An antibody Fv against ribosomal protein eL33

The Fv covers a patch of β-strands and neighbouring loops on large ribosomal subunit protein eL33, from the TACK group of archaea. The surface mixes aliphatic and charged side chains with a loop tryptophan. All structures and binding effects here come from computation, and none has been measured.

Target, possibly a single domain of the protein: MIRAPGLIISFRRGPRYQYNRQVLIKILDENIPRRSLVGARVEYVDKHGNRYVGRIVRVHGKGWNNVYRAIFYHGLPGQAINSRVVVIKK

Starting Fv: VH: QVQLQESGPGLVKPSQTLSLTCSFSGFSLSLPSQAVGWIRQPSGKGLEWLAHIYGSGDKDYNPSLKSRLTISKDTSKNQVSLKITSVTAADTAVYFCARRTRRTDTFPDWGQGTLVTVSS VL: DIQMTQSTSSLSASVGDRVTITCRASQDIEVFLSWYQQKPGKAVKLLIYYSNILQSGVPSRFSGSGSGTDYTLTISSLQQEDFATYFCLQYFRTPFTFGQGTKLEIK

Modelled complex:
């Protein structure tokens, strides 16, 4: 089981807009192998204690970076930018 | 406590090869999460990325200069070297080495730079 | 190659002012942008990476924003030690390219 800290660095709009559900997540642990977190669960807890859940869907970009695209099941508040998340893979 | 220091010849004649060395401490280039790169700044001008070498030994070069550049590392000595062949006055600049990290994907730690002048 | 443009080459401001420096990319760089501070005789200092993440040890008066092609660095209350040249770097694709810099001068 892997538990990795990450940061929401951007909101992305997919082809089917609804809310801020699609995000880029930067993984803070530089020792996590690239691609190893695809399919992982991602959790964001806002300052009010509301819990948001999503999934890592793919690696974002090319090369060396450890950035992933994630889709949350419900829209995130705008202040989620630059907030910490936990990425969990069993 | 990451530190990087550039050393170079100061003065190089046109058509010669410029050799630079980056000596560093506080991290290891045996780790695939680390890289060292070279950036230069001609007097009164902007910064230009030249190359970087990863802990794995992989390299990226600026394609505008790639035929003249060679980057290499000596992991046991904590050193990275850059050679620029066939120099001209356009290669006169302050040369910086900088640590690149996978965490930031950019350059959190820089040396103070060393001036290299290409002159007859 | 991706060109980075800082439209203002020099900016004058007073201690306490709010200062905004802009950087524009010739194509979408997807927040792969960092901000640096350069002072004469000192090592270049990373301030912001991934458009809005503050580097450890950098004062909270510095902040970054932007996405796509348009990015900004903001100093919320200018201090005497903020007297420097500021430049952006895109690291979305090689060759990595810098903006030409904005020199911040105190009135």

Numbering runs sequentially along each chain, with no antibody scheme. Fv residues are marked heavy or light. At the start, the heavy chain gathers around target Trp64 and Glu30, while the light chain lies across target Leu7, Ile9, Ser10, Arg12, His60 and Val67. The starting Fv is the first lead.

1. Heavy Y54G+D105I with light I53V is far inferior by the score. In the current lead, heavy Tyr54 rests on target Trp64, heavy Asp105 on target Asn65 and light Ile53 on target Leu7. The candidate has no reliable binding mode. Losing a ring and putting a hydrocarbon beside an amide could both hurt, but the changes cannot be separated here.

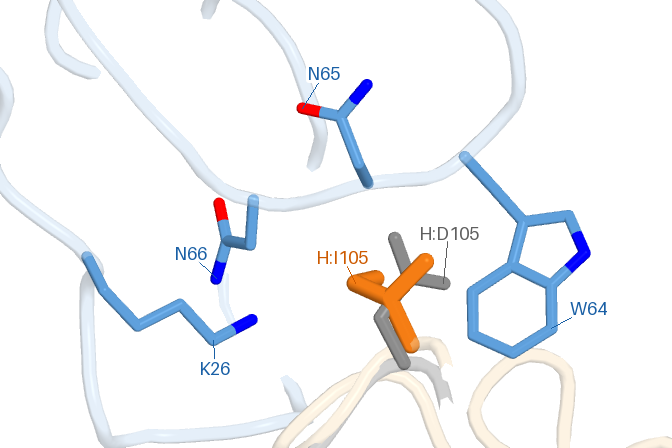
Heavy D105I near target Lys26, Trp64 and Asn65, with the old side chain gray, the new one orange and target residues blue. Each close-up shows one of several predicted models, with close polar atoms joined by dashes; the description keeps to bonds found in a majority of the models.

2. Heavy T101G+R103Y with light F32L+Y50W is expected to reduce affinity sharply. Heavy Thr101 only grazes the target, but heavy Arg103 hydrogen-bonds to target Lys26, Leu28 and Glu30. Light Phe32 and Tyr50 together cover target Ile9, Lys26, His60, Asn65 and Val67. With CDR-H3 and both rings altered at once, no convincing complex emerges, and the starting Fv stays the lead.

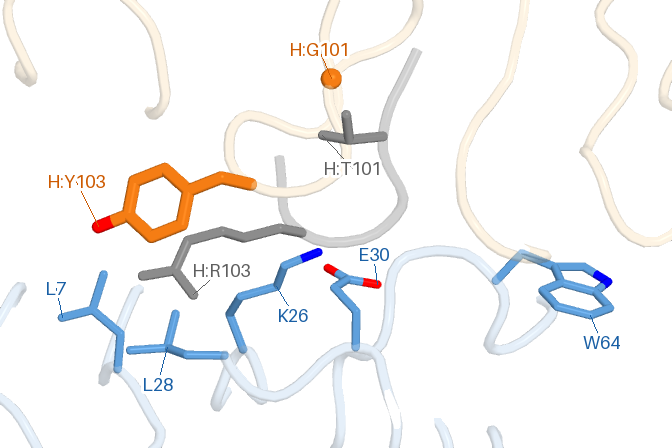
Heavy R103Y+T101G beside target Lys26, Leu28, Glu30 and Trp64.

3. Heavy P32F+Y54L+D105S with light V31S is superior by the score and becomes the current lead. Heavy Phe32 keeps proline's backbone hydrogen bond to target Trp64, and heavy Leu54 packs on that indole as tyrosine did. Heavy Ser105 only brushes target Asn65. Light Ser31 trades valine's packing on target Ile9 and Ser10 for a hydrogen bond to the Ile9 backbone. Two salt bridges appear, heavy Asp58 to target Arg34 and heavy Asp60 to target Lys62, though heavy Arg103 loses two hydrogen bonds. This comparison credits only the whole set.

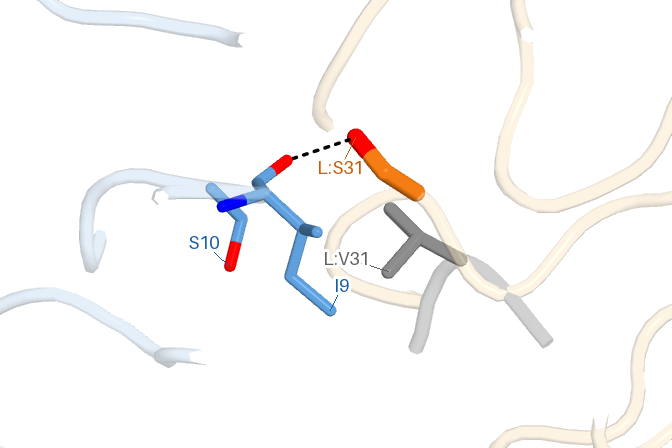
Light V31S next to target Ile9 and Ser10.

4. Light I53V, on its own, is expected to reduce affinity. Both isoleucine and valine sit at the fringe of CDR-L2, scarcely reaching target Leu7 and Asn82. The salt bridge from heavy Arg103 to target Glu30 disappears, but the local contacts do not explain why. Isoleucine stays.

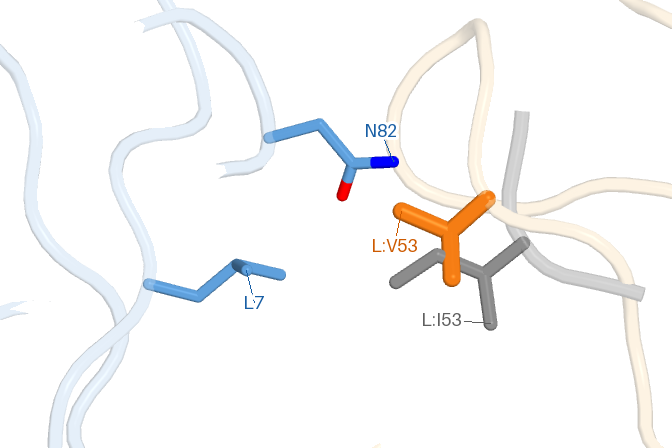
Light I53V with target Leu7 and Asn82.

5. With heavy T101R, the candidate is inferior by the score. The threonine just touches target Trp64, whereas the arginine finds no lasting partner and the Fv binds in a different orientation. A fourth arginine in this stretch of CDR-H3 may disturb the loop through bulk or charge, so threonine is kept.

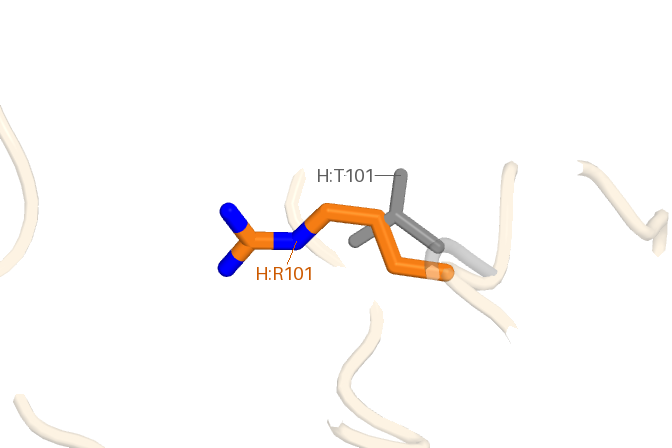
Heavy T101R, with the old binder laid onto the new pose and no target residue close enough to draw.

6. Heavy S33T is expected to enhance affinity, and is carried forward. The CDR-H1 serine only skims target Glu30 and Trp64, while threonine packs against Glu30. The added methyl plausibly fills a little space without sacrificing the hydroxyl. Elsewhere, light Asn52 gains a hydrogen bond to target Asn82, and light Phe32 loses its packing on target Leu24.

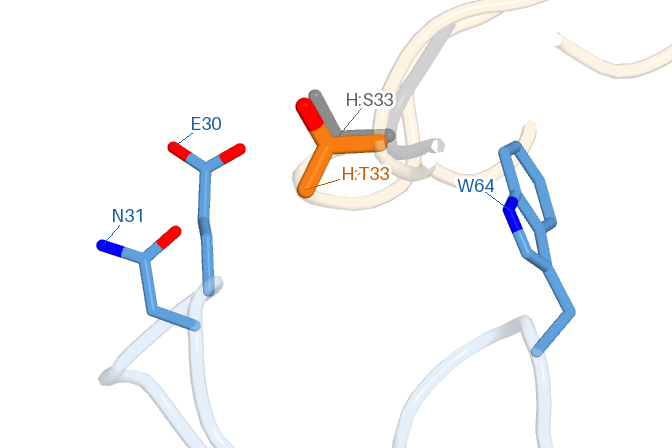
Heavy S33T among target Glu30, Asn31 and Trp64.

7. Heavy S105Y scores as markedly inferior to the current lead. Serine makes only glancing contact with target Lys26 and Asn65, yet with tyrosine the Fv has no dependable placement. Isoleucine here was also part of a poorly scoring candidate, while aspartate and serine both allow a complex. I infer that this CDR-H3 position suits a small polar residue.

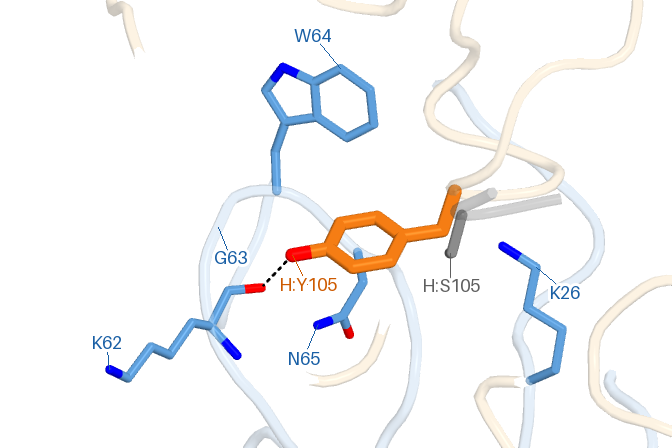
Heavy S105Y near target Lys26, Trp64 and Asn65.

8. For light Y50G, the expectation is reduced affinity. The CDR-L2 tyrosine lies against target Ile9 and Lys26, whose aliphatic carbons make a good seat for a ring. Glycine has no persistent contact, and the nearby bond from light Asn52 to target Asn82 goes too. The lost packing is the likely cost, and tyrosine remains.

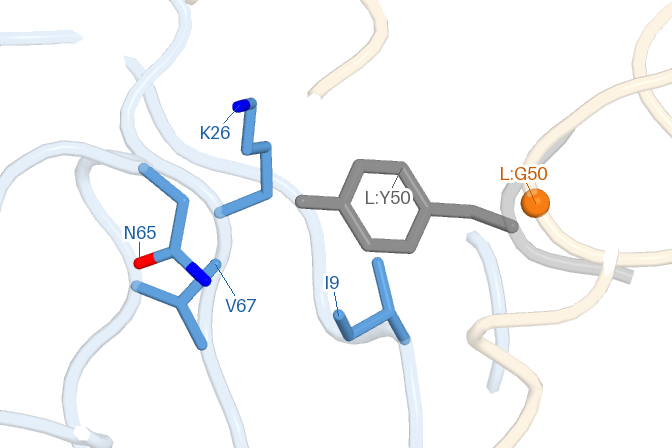
Light Y50G facing target Ile9, Lys26 and Val67.

9. Light S31V, a return to the starting residue, is far inferior by the score. Valine packs on target Ile9 and Ser10 again but cannot replace serine's hydrogen bond to the Ile9 backbone. Neighbouring light Glu30 loses its hold on target Ser10 and Leu24, and the bridge from heavy Asp58 to target Arg34 breaks. A few contacts gained elsewhere do not compensate. This single change supports keeping serine, probably because the strand backbone offers its hydroxyl a partner.

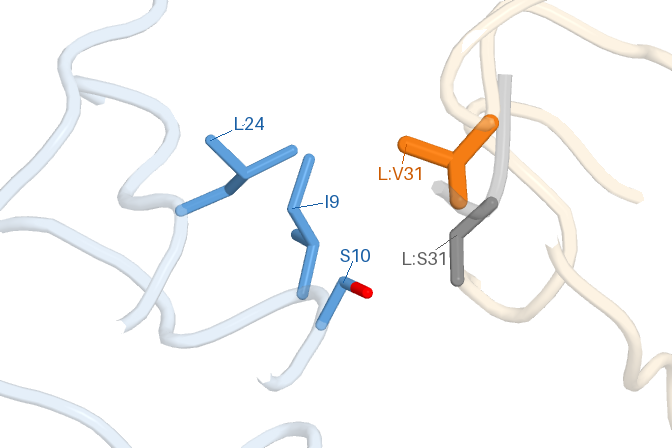
Light S31V against target Ile9, Ser10 and Leu24.

10. Heavy L31T+A35G with light F92Y is expected to enhance affinity and takes over as the current lead. Neither leucine nor threonine at heavy 31 engages the target steadily, and heavy Gly35 gives up alanine's packing on target Trp64. Light Tyr92, in CDR-L3, keeps phenylalanine's packing and backbone hydrogen bond with target His60. The one new contact is light Glu30 packing on target Ser10. The contacts hardly explain the gain, and no single change can claim it.

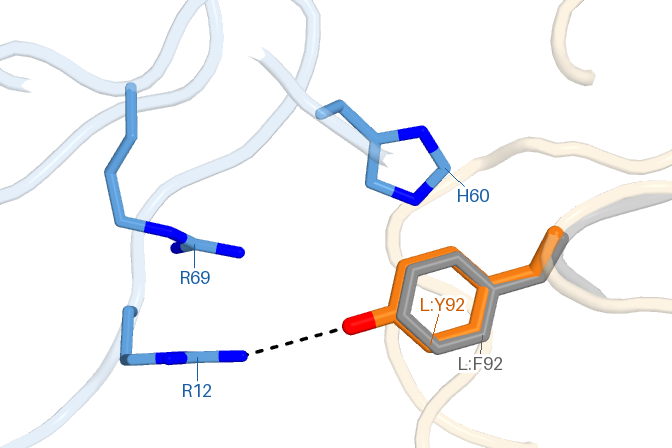
Light F92Y with target Arg12, His60 and Arg69.

11. A large reduction in affinity is expected from heavy R102L. This CDR-H3 arginine hydrogen-bonds to the backbone of target Glu30, Ile32 and Trp64, packs along Trp64, Asn65 and Asn66, and bonds to target Lys26 through its own main chain. Leucine has neither the reach nor the side-chain donors, which probably explains why no credible complex forms. Arginine is retained.

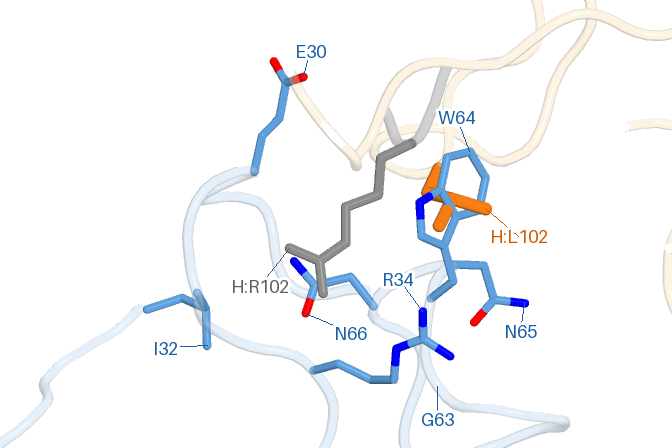
Heavy R102L, laid onto the earlier design's pose, near target Glu30, Ile32, Trp64 and Asn66.

12. Heavy F32P+D58L+R103K with light E30D is strongly inferior by the score. In the current lead, heavy Phe32 packs on target Asn31, heavy Asp58 pairs with target Arg34, heavy Arg103 with target Glu30, and light Glu30 with target Arg12 and Arg69. The candidate cannot be placed with confidence. Leucine removes a charge, while lysine and aspartate keep theirs but alter geometry or reach. Any of these, or the lost ring, could be responsible.

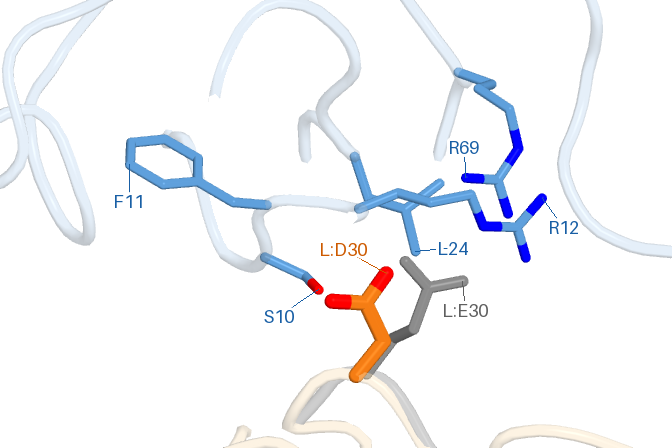
Light E30D, laid onto the earlier design's pose, near target Ser10, Arg12, Leu24 and Arg69.

13. Heavy R103Y, now made alone, is expected to reduce affinity greatly. The arginine packs on and forms a salt bridge with target Glu30, and its backbone bonds to target Lys26. Neutral tyrosine cannot supply that ion pair, and the binding mode becomes uncertain. This change may have been enough to account for candidate 2, and arginine stays.

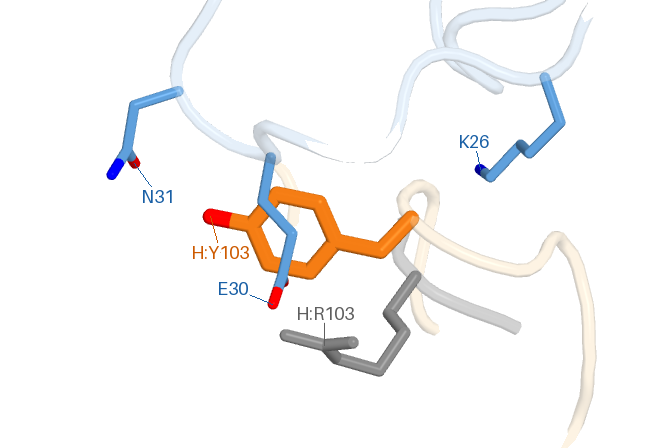
Heavy R103Y, laid onto the earlier design's pose, beside target Lys26, Glu30 and Asn31.

14. By the score, heavy F32V is inferior. Valine preserves the backbone hydrogen bond to target Trp64 but loses phenylalanine's packing on target Asn31. The ring's reach therefore seems to matter, and the current lead keeps it.

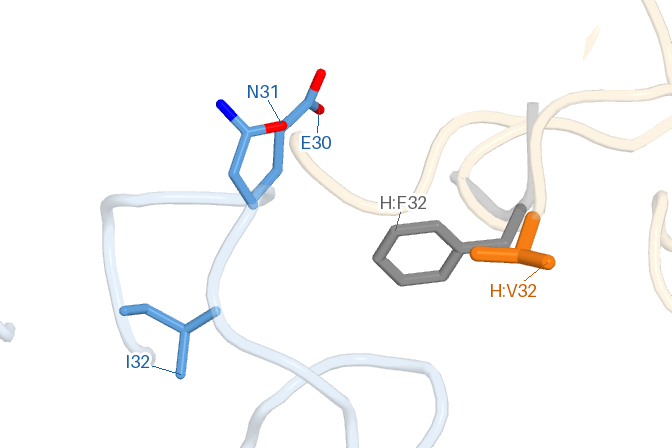
Heavy F32V near target Glu30, Asn31 and Ile32.

15. Heavy F32P+T33S with light S31V+Y92F is expected to reduce affinity by a wide margin. All are reversions, made where the current lead touches target Asn31, Trp64, Ile9 and His60, with heavy Thr33 by now in only faint contact. No well-defined complex results. The drop agrees with candidates 6 and 9, but the starting Fv docks with these same residues, so their effect appears to depend on the surrounding sequence.

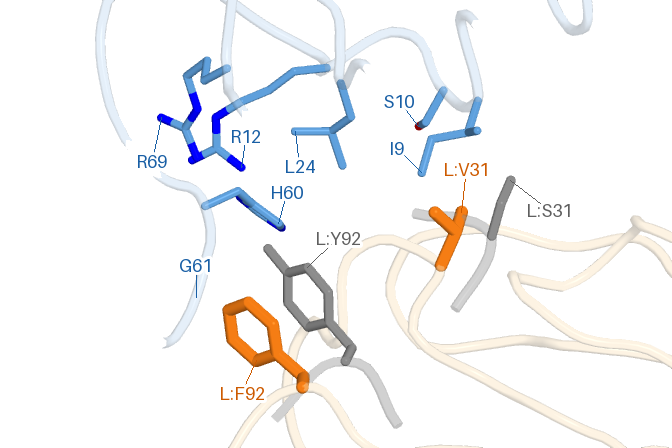
Light Y92F+S31V with target Ile9, Ser10, Arg12 and His60.

Candidate 10 is the best overall, far superior to the start by the score and with a confidently predicted interface. It carries heavy L31T+P32F+S33T+A35G+Y54L+D105S and light V31S+F92Y.

Final Fv: VH: QVQLQESGPGLVKPSQTLSLTCSFSGFSLSTFTQGVGWIRQPSGKGLEWLAHILGSGDKDYNPSLKSRLTISKDTSKNQVSLKITSVTAADTAVYFCARRTRRTSTFPDWGQGTLVTVSS VL: DIQMTQSTSSLSASVGDRVTITCRASQDIESFLSWYQQKPGKAVKLLIYYSNILQSGVPSRFSGSGSGTDYTLTISSLQQEDFATYFCLQYYRTPFTFGQGTKLEIK

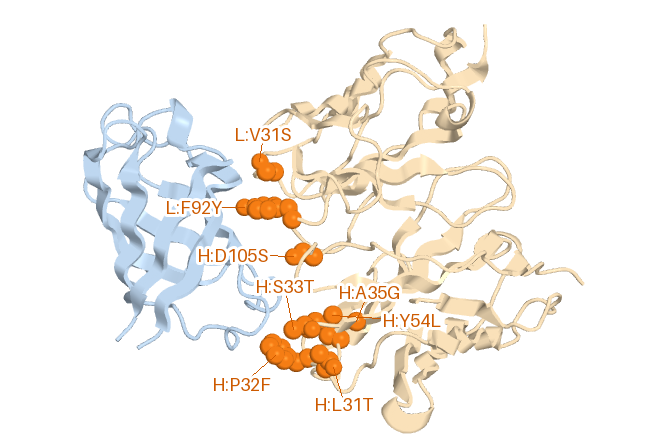
The whole final complex, with the target pale blue, the binder pale orange and side chains that differ from the start as orange spheres.

For this target, the predictions favor two arginines in CDR-H3: heavy Arg102 to bond with the loop backbones and heavy Arg103 to pair with target Glu30. They also favor a small hydroxyl at light 31 for the target Ile9 backbone, rings at light 50 and heavy 32, threonine at heavy 33 and isoleucine at light 53. Heavy Leu54 and Arg100 cover target Trp64, and light Phe32 and Tyr92 cover target His60. Acids at heavy 58, heavy 60 and light 30 meet the target's basic side chains. These packing and acidic positions were not tested singly, so the case for them is less direct. The changes to avoid, by prediction, are a bulky residue at heavy 105, arginine at heavy 101, valine at light 31, trimming the rings at light 50 or heavy 32, and uncharged replacements for heavy Arg102 or Arg103.